# Design review: a minibinder against a nuclear transport factor 2 family protein

The binder covers a largely nonpolar surface, edged with charged side chains, on a nuclear transport factor 2 family protein from Streptomycetaceae. Target helices and loops form most of this surface, with strands alongside.

Target sequence: MSHEQQRSAVEVFQRFLEASVNNDWDAVADSYAEDVVVEIPFAPPGVPVATRGREVLRARFHGAAGIRRFTGSSDVVITRSDDPEVIFAEYQLLGAAVATGKAFASRYVMRLTVRDGLIVHSRDYSNPIATAVALDRVPELLAALTNNQGSQGGQGDQG

Starting binder, 64 residues: MSQSELLDMLIELLEKTGNFEDAMEEFKKIMKKYNEENGGDDEDVEEEIKNAERIFILYLLMYP

Here is the predicted structure of the unmutated complex.
């Protein structure tokens, strides 16, 4: 009886994942509340650890679509918490780089908070080294790391 | 401009243009125009653009 009232956190995640593997970026964005906060706790230097707003995310999803497309998912494990609004999802996304057609896989852990059938907060955990290797972006990651070494007082290049 | 300010510019341009290539094209025009108006070094602005693009690509790819 209670299972049929509104979409659960599990159902919201499942719809998010399906939309992602279908490259339906508007459906992915519409999984989020208008004022959502998304955190990337393992973001590399130079990339913000938090992003706010469904429309900012929509633009990001469309921007990323020019670089890679998804083709499927695997290894999906969903873990419920004591709070019915909060779940953890582990999963792998399979895809290809747009420019080369080269296949890649990326693995994630996602902590979701869902209210009224929408994601209001998420923490997206991934390995930025693995992502950079998978998408041939190691030079970009190295540039981020080297550009930020000198920012702590301007003395990085002397050491 | 700081690296975070340049990324914020690119994010805003992405919202307005709707895709990576148009956002980058507009960003380059803005940066080169500002450089010309302020008598800056062309090689410095090209490197600044390259660095901003690299961070922008990472920003786009760190989400699922």
């Amino acid at each position: 009886m209670s299972h049929e009232q509104q979409r659960s956190a599990v159902e919201v995640f499942q719809r998010f994942l399906e939309a992602s593997v279908n490259n339906d970026w508007d459906a992915v964005a519409d999984s989020y509340a208008e004022d959502v906060v998304v955190e990337i706790p393992f973001a590399p230097p130079g990339v913000p650890v938090a992003t706010r707003g469904r429309e900012v995310l929509r633009a990001r999803f469309h921007g990323a679509a020019g670089i890679r497309r998804f083709t499927g998912s695997s290894d999906v494990v969903i873990t419920r918490s004591d709070d019915p609004e909060v779940i953890f999802a582990e999963y792998q996304l399979l895809g290809a780089a747009v420019a080369t057609g080269k296949a890649f896989a990326s693995r994630y852990v996602m902590r979701l908070t869902v209210r009224d059938g929408l994601i209001v907060h998420s923490r997206d955990y991934s390995n930025p080294i693995a992502t950079a290797v998978a998408l041939d972006r190691v030079p970009e990651l190295l540039a981020a790391l080297t550009n930020n070494q000198g920012s702590q007082g301007g003395q990085g290049d002397q050491g | 401009m700081s690296q975070s300010e340049l990324l914020d510019m690119l994010i805003e341009l992405l919202e307005k243009t709707g895709n990576f290539e148009d956002a980058m094209e507009e960003f380059k025009k803005i940066m080169k125009k500002y450089n010309e108006e302020n008598g800056g070094d062309d090689e410095d602005v090209e490197e600044e653009i390259k660095n901003a693009e690299r961070i922008f690509i990472l920003y786009l790819l760190m989400y699922p």

The binder's first helix lies against target Pro48, Val56, Ala59 and Gly63. Its third helix runs past target Arg60, Ile67 and Leu141, and its tail reaches Tyr108 and Asp124. All structures and binding changes here are computed predictions, not measurements. Each step makes substitutions in the template, the best binder so far, and is compared with it.

## 1. Asn51→Ser and Tyr59→Val

Per the model, this pair probably impairs recognition severely. Ser51, in the binder's third helix, loses asparagine's hydrogen bond to target Asn147. Val59 still meets target Arg60 and adds Val47. Both side chains shrink, and either could be responsible.

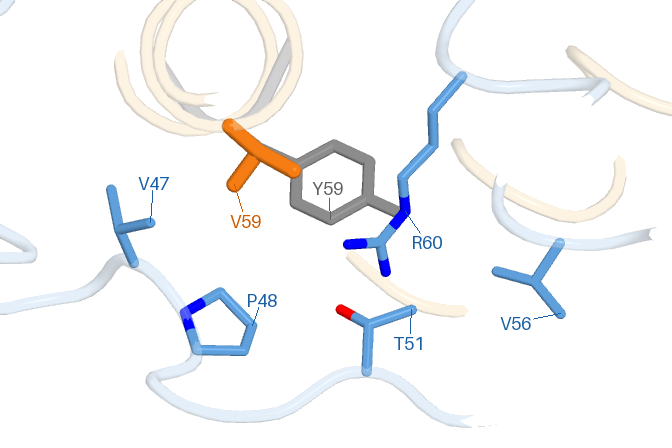
Tyr59→Val near target Val47, Pro48 and Arg60, with the old side chain gray, the new one orange and target residues blue. These views use one predicted model apiece and draw its polar contacts as dashes; the text follows the consensus of the predictions, so the two can differ.

## 2. Leu14→Phe and Arg54→Glu

The complex bearing these substitutions is likely far looser than the template's. In the binder's first helix, Phe14 gives up leucine's packing on target Ala59 and Gly63. Glu54 stays against target Glu140, replacing an opposite charge with a like one. Poor fit and repulsion are both plausible causes.

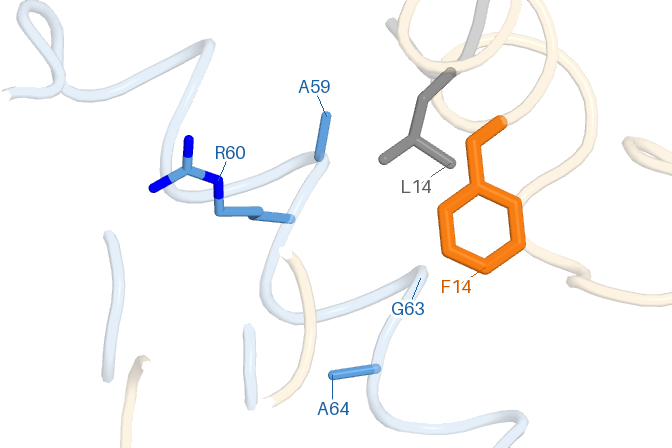
Leu14→Phe near target Ala59, Gly63 and Ala64.

## 3. Leu61→Met and Pro64→Met

With these two methionines, predicted affinity falls sharply. Met61 keeps target Leu135 but trades Ile67 for Thr131, Ala132 and Arg137. At the binder's tip, Met64 reaches target Phe16, abandoning proline's packing on Tyr108 and Asp124 and its backbone hydrogen bond to Arg68. The two effects cannot be separated here.

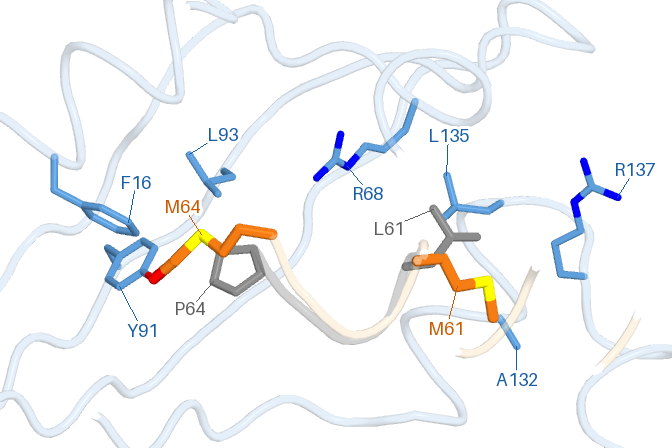
Leu61→Met and Pro64→Met near target Phe16, Arg68, Leu135 and Arg137.

## 4. Glu48→Asp

This substitution probably leaves recognition intact, by the model's estimate. Neither side chain makes lasting contact with the target from the third helix, and the charge is conserved. The template stays.

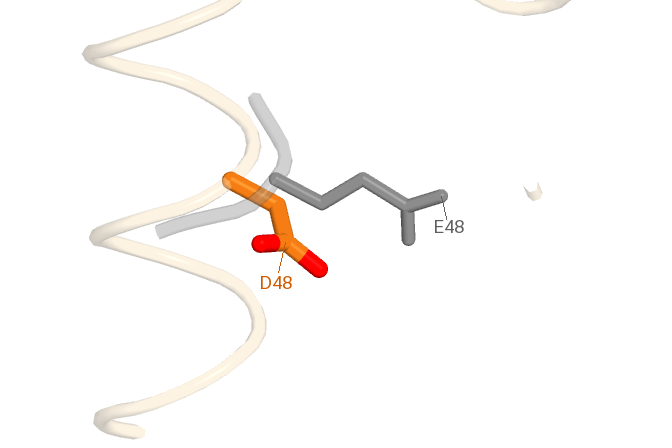
Glu48→Asp, with no target residue close enough to draw.

## 5. Asn51→Ile

The modelled complex with Ile51 is likely tighter. Packing on target Asn147 replaces the hydrogen bond, while binder Leu58 gains target Val47, Tyr59 gains Pro48, and Ile55 exchanges Gly46 for Ala143. A larger nonpolar side chain may seat the third helix better. Ile51 enters the template.

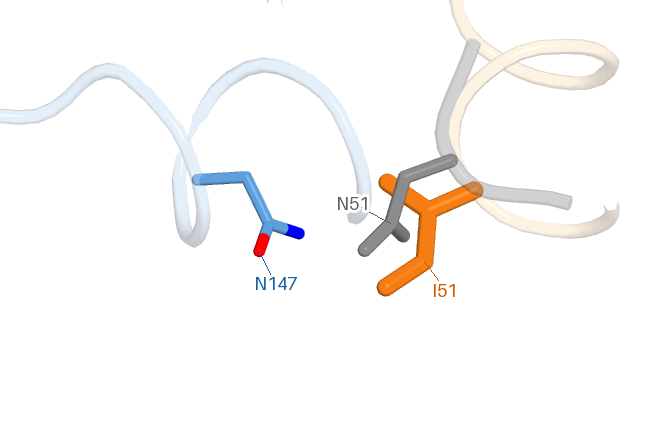
Asn51→Ile beside target Asn147.

## 6. Tyr63→Ser

Predicted affinity improves with serine in the binder's tail. Tyrosine packs on target Val38, Ile40, Thr51 and Arg60, hydrogen-bonding to the last two. Serine keeps the Ile40 contact and Arg60 bond and adds a bond to Asp124, while binder Met62 gains a backbone bond to target Ser126. The smaller residue may let the tail settle against these polar partners. Ser63 is carried forward.

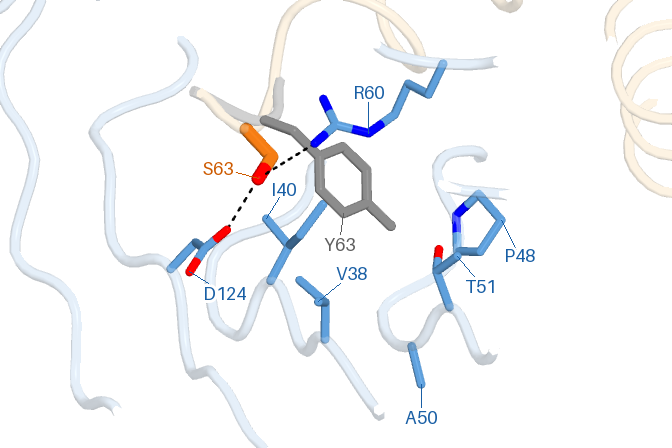
Tyr63→Ser among target Ile40, Thr51, Arg60 and Asp124.

## 7. Glu15→Met and Gly18→Met

Per the model, the pair probably enhances recognition. Met15 retains target Val56 and Ala59 and adds Glu55. In the following loop, Gly18 only grazes target His62, whereas Met18 lies against Arg58, Ala59 and His62. Broader nonpolar coverage may outweigh the loss of binder Ser63's bond to target Arg60. Both join the template, their individual shares unknown.

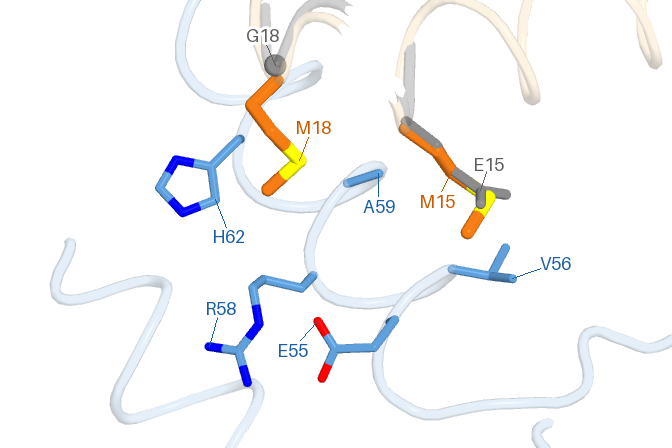
Glu15→Met and Gly18→Met along target Glu55, Val56, Arg58, Ala59 and His62.

## 8. Met18→Leu

The complex with Leu18 is likely about as tight as the template's. Leucine holds target Ala59 and His62 but lets go of Arg58, suggesting that this last contact is dispensable. Met18 stays.

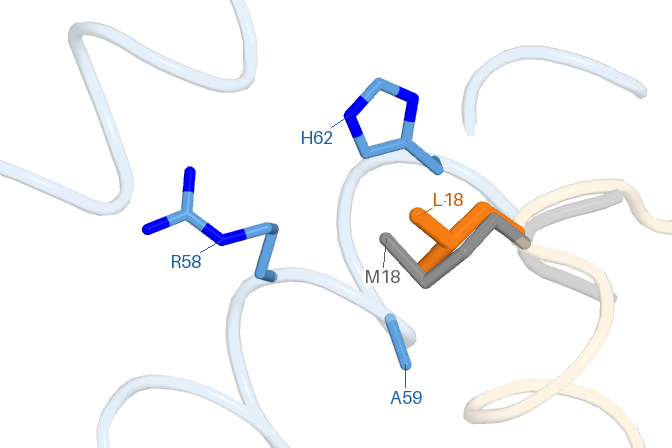
Met18→Leu near target Arg58, Ala59 and His62.

## 9. Pro64→Leu

Computed affinity holds roughly steady. Leucine leaves proline's contacts for the target aromatics Phe16, Trp25 and Phe70, with a backbone hydrogen bond to Tyr108. Binder Met62 meanwhile loses its bond to target Ser126, so gains and losses may cancel. Pro64 remains.

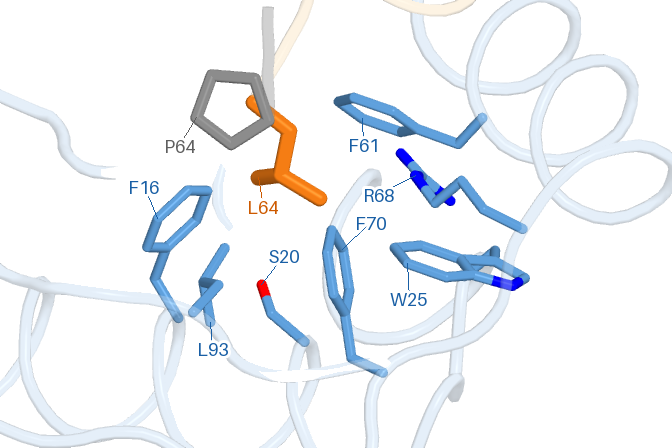
Pro64→Leu near target Phe16, Trp25 and Phe70.

## 10. Ile57→Tyr and Met62→Ile

The model suggests that these third-helix substitutions badly impair recognition. Tyr57 keeps target Ile67, hydrogen-bonds to Arg137 and swaps Glu140 for Leu135. Ile62 gains target Ile40 but loses Val47 and Thr131. Binder Ile51 and Leu58 also shed contacts, so the added bulk or the new branching may unsettle the helix.

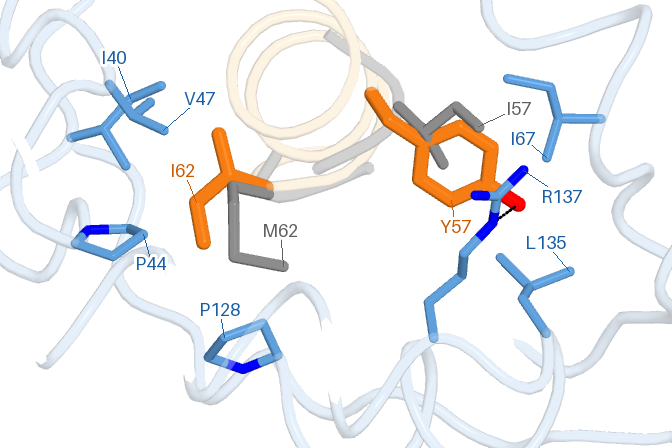
Ile57→Tyr and Met62→Ile near target Ile40, Pro44, Ile67, Pro128 and Arg137.

## 11. Met18→Glu and Tyr59→Gln

This variant likely forms a much looser complex in the model. Glu18 loses target Arg58 and Ala59 and only brushes His62. Gln59 keeps target Val47 and Arg60 but loses Pro48. Both give up nonpolar packing, a plausible cost that cannot be assigned to either alone.

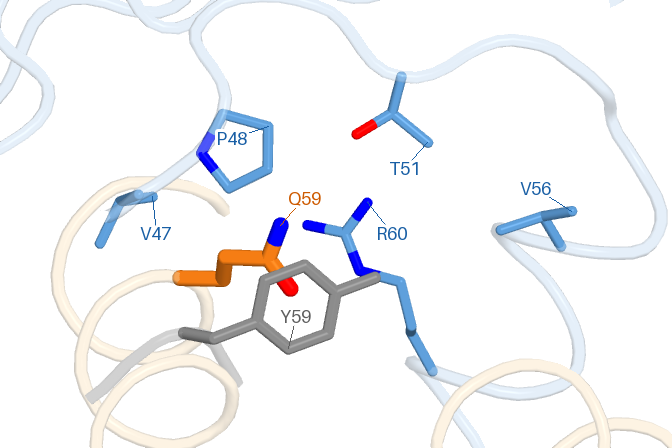
Tyr59→Gln near target Val47, Pro48 and Arg60.

## 12. Leu14→Tyr

Predicted affinity drops steeply. Tyrosine keeps target Ala59 and Gly63 and even hydrogen-bonds to the Gly63 backbone. However, binder Phe20 loses target Gly63 and Ile67, and Met18 loses Arg58. A ring here may crowd its neighbors off the target, which also fits the Phe14 result in step 2.

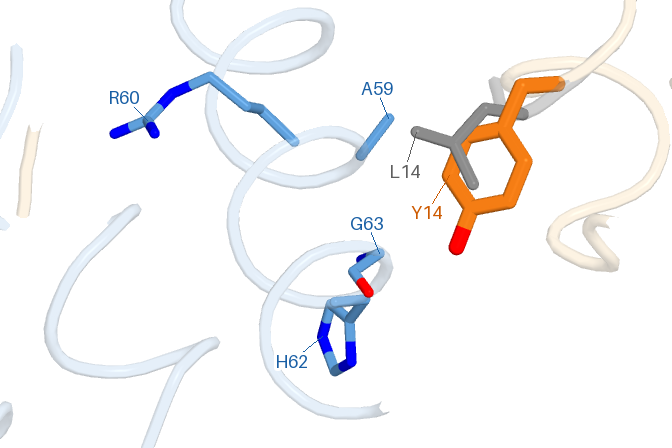
Leu14→Tyr near target Ala59, His62 and Gly63.

## 13. Tyr59→Pro

According to the model, proline probably weakens recognition greatly. It keeps target Val47 and Arg60 but loses Pro48, and the binder shifts, with Ile51, Ile55 and Ile57 losing target Asn147, Ala144 and Glu140 respectively. Proline may distort the helix. Losing the ring may matter too, since the valine and glutamine variants also fare poorly.

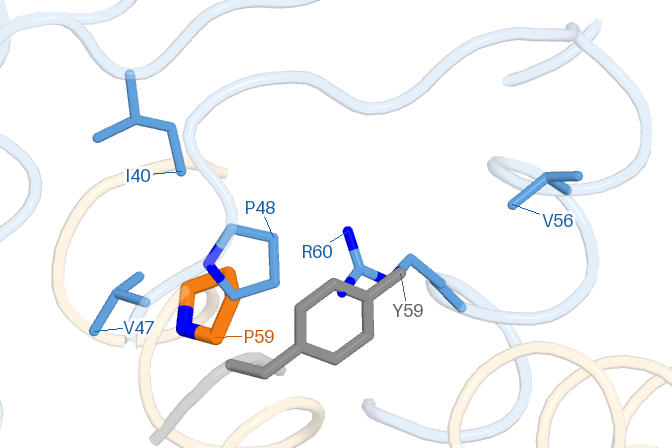
Tyr59→Pro near target Val47, Pro48 and Arg60.

## 14. Pro64→Glu

The complex bearing Glu64 is likely little different in strength. Glutamate preserves the backbone bond to target Arg68, packs on Phe16, Tyr91, Leu93 and Tyr108, and hydrogen-bonds to Ser20. As with Leu64, binder Met62 loses its bond to target Ser126. The tip appears tolerant, which casts suspicion on Met61 in step 3 without isolating it. The template keeps proline.

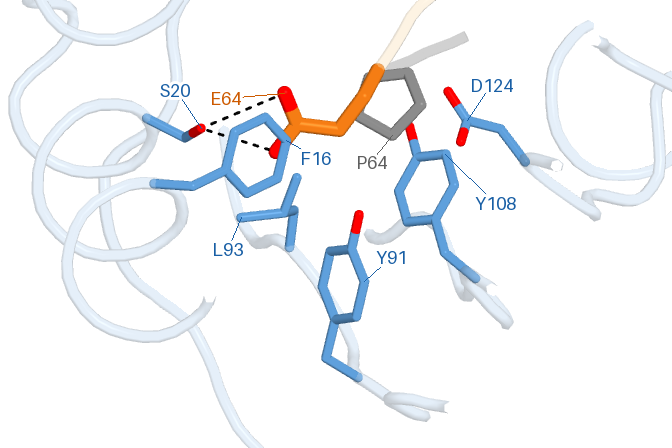
Pro64→Glu among target Phe16, Ser20, Tyr91, Leu93 and Tyr108.

## 15. Leu58→Phe and Met62→Phe

Modelled affinity worsens with the two rings. Phe58 exchanges target Val47 for Ala144. Phe62 gains target Ile40, Phe42 and Leu141 but drops Val47 and Thr131. Farther back, binder Ile51 and Ile55 lose target Asn147 and Ala144, so the extra bulk may lift that part of the helix.

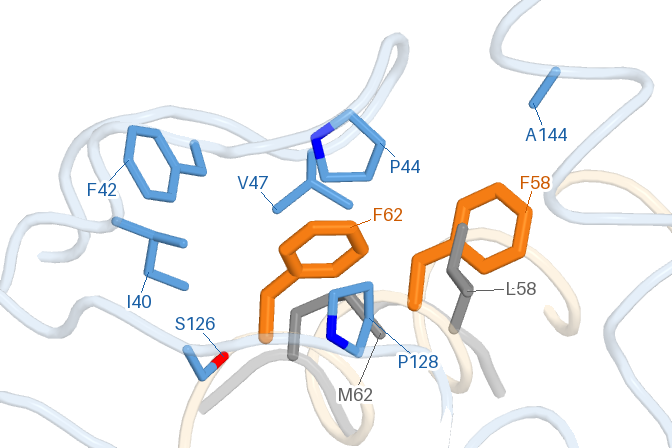
Leu58→Phe and Met62→Phe near target Phe42, Pro44, Val47, Pro128 and Ala144.

## 16. Leu7→Gly and Leu58→Tyr

Per the model, this pair probably impairs recognition. Gly7 removes the first helix's contact with target Pro48. Tyr58 gains target Pro128 but loses Val47 and Glu140, and binder Ile57 and Leu60 both leave target Ile67. A ring at 58 may again fit poorly, though glycine could also be responsible.

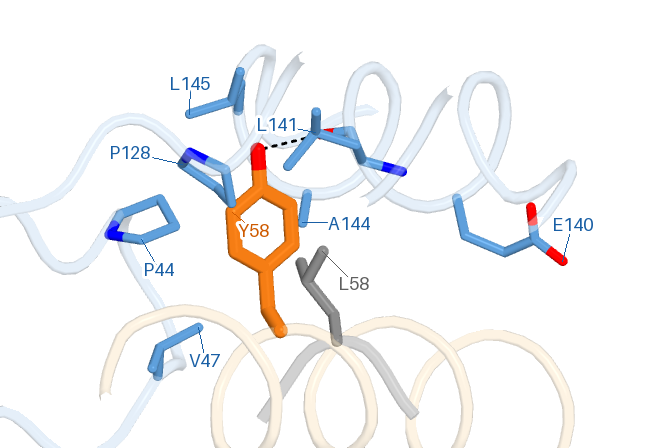
Leu58→Tyr near target Pro44, Val47, Pro128 and Leu141.

## 17. Ile11→Val

The predicted complex is likely about as tight as the template's. Both side chains only skim target Val56 from the first helix, so one carbon fewer seems to matter little. Ile11 stays.

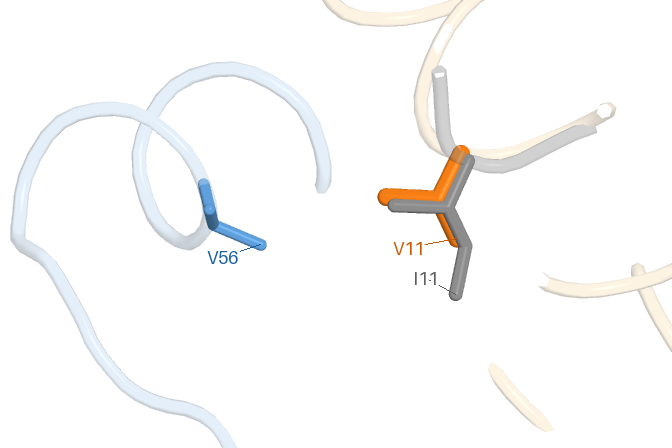
Ile11→Val beside target Val56.

## What the target favors

The best design is the step 7 template, carrying Glu15→Met, Gly18→Met, Asn51→Ile and Tyr63→Ser. It is predicted to bind far better than the starting binder, and its interface is modelled with confidence.

Final binder: MSQSELLDMLIELLMKTMNFEDAMEEFKKIMKKYNEENGGDDEDVEEEIKIAERIFILYLLMSP

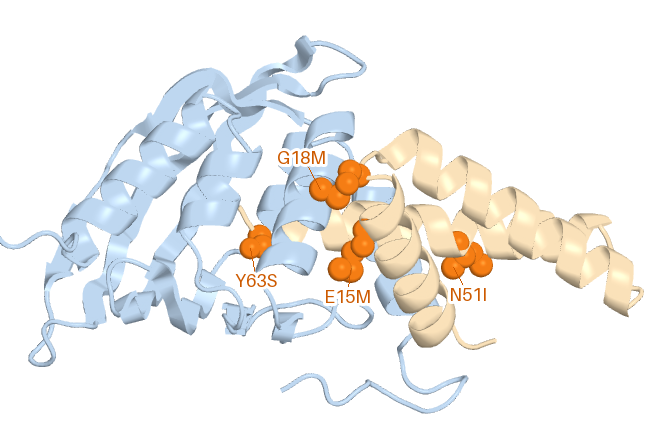
The final complex, with the target pale blue, the binder pale orange and side chains that differ from the start as orange spheres.

The predictions favor a mostly aliphatic third helix. Binder Ile57, Leu60 and Leu61 cover target Ile67, while Leu58 and Met62 share Pro44 and Val47. They also favor Ile51 against target Asn147, Tyr59 across Val47, Pro48 and Arg60, and a small polar Ser63 bonded to Asp124. Along target Ala59, they favor leucine at binder 14, methionine at 15, and methionine or leucine at 18, although the gain at 15 and 18 is shown only jointly. Binder positions 11, 48 and 64 tolerate the single substitutions tried.

The clearest things to avoid are tyrosine at binder 14 and proline at 59. Rings at 57, 58 or 62, other replacements for Tyr59, and an acid at 54 facing target Glu140 are suspect only from paired substitutions. An added hydrogen bond is not enough in these predictions when the surrounding packing is lost.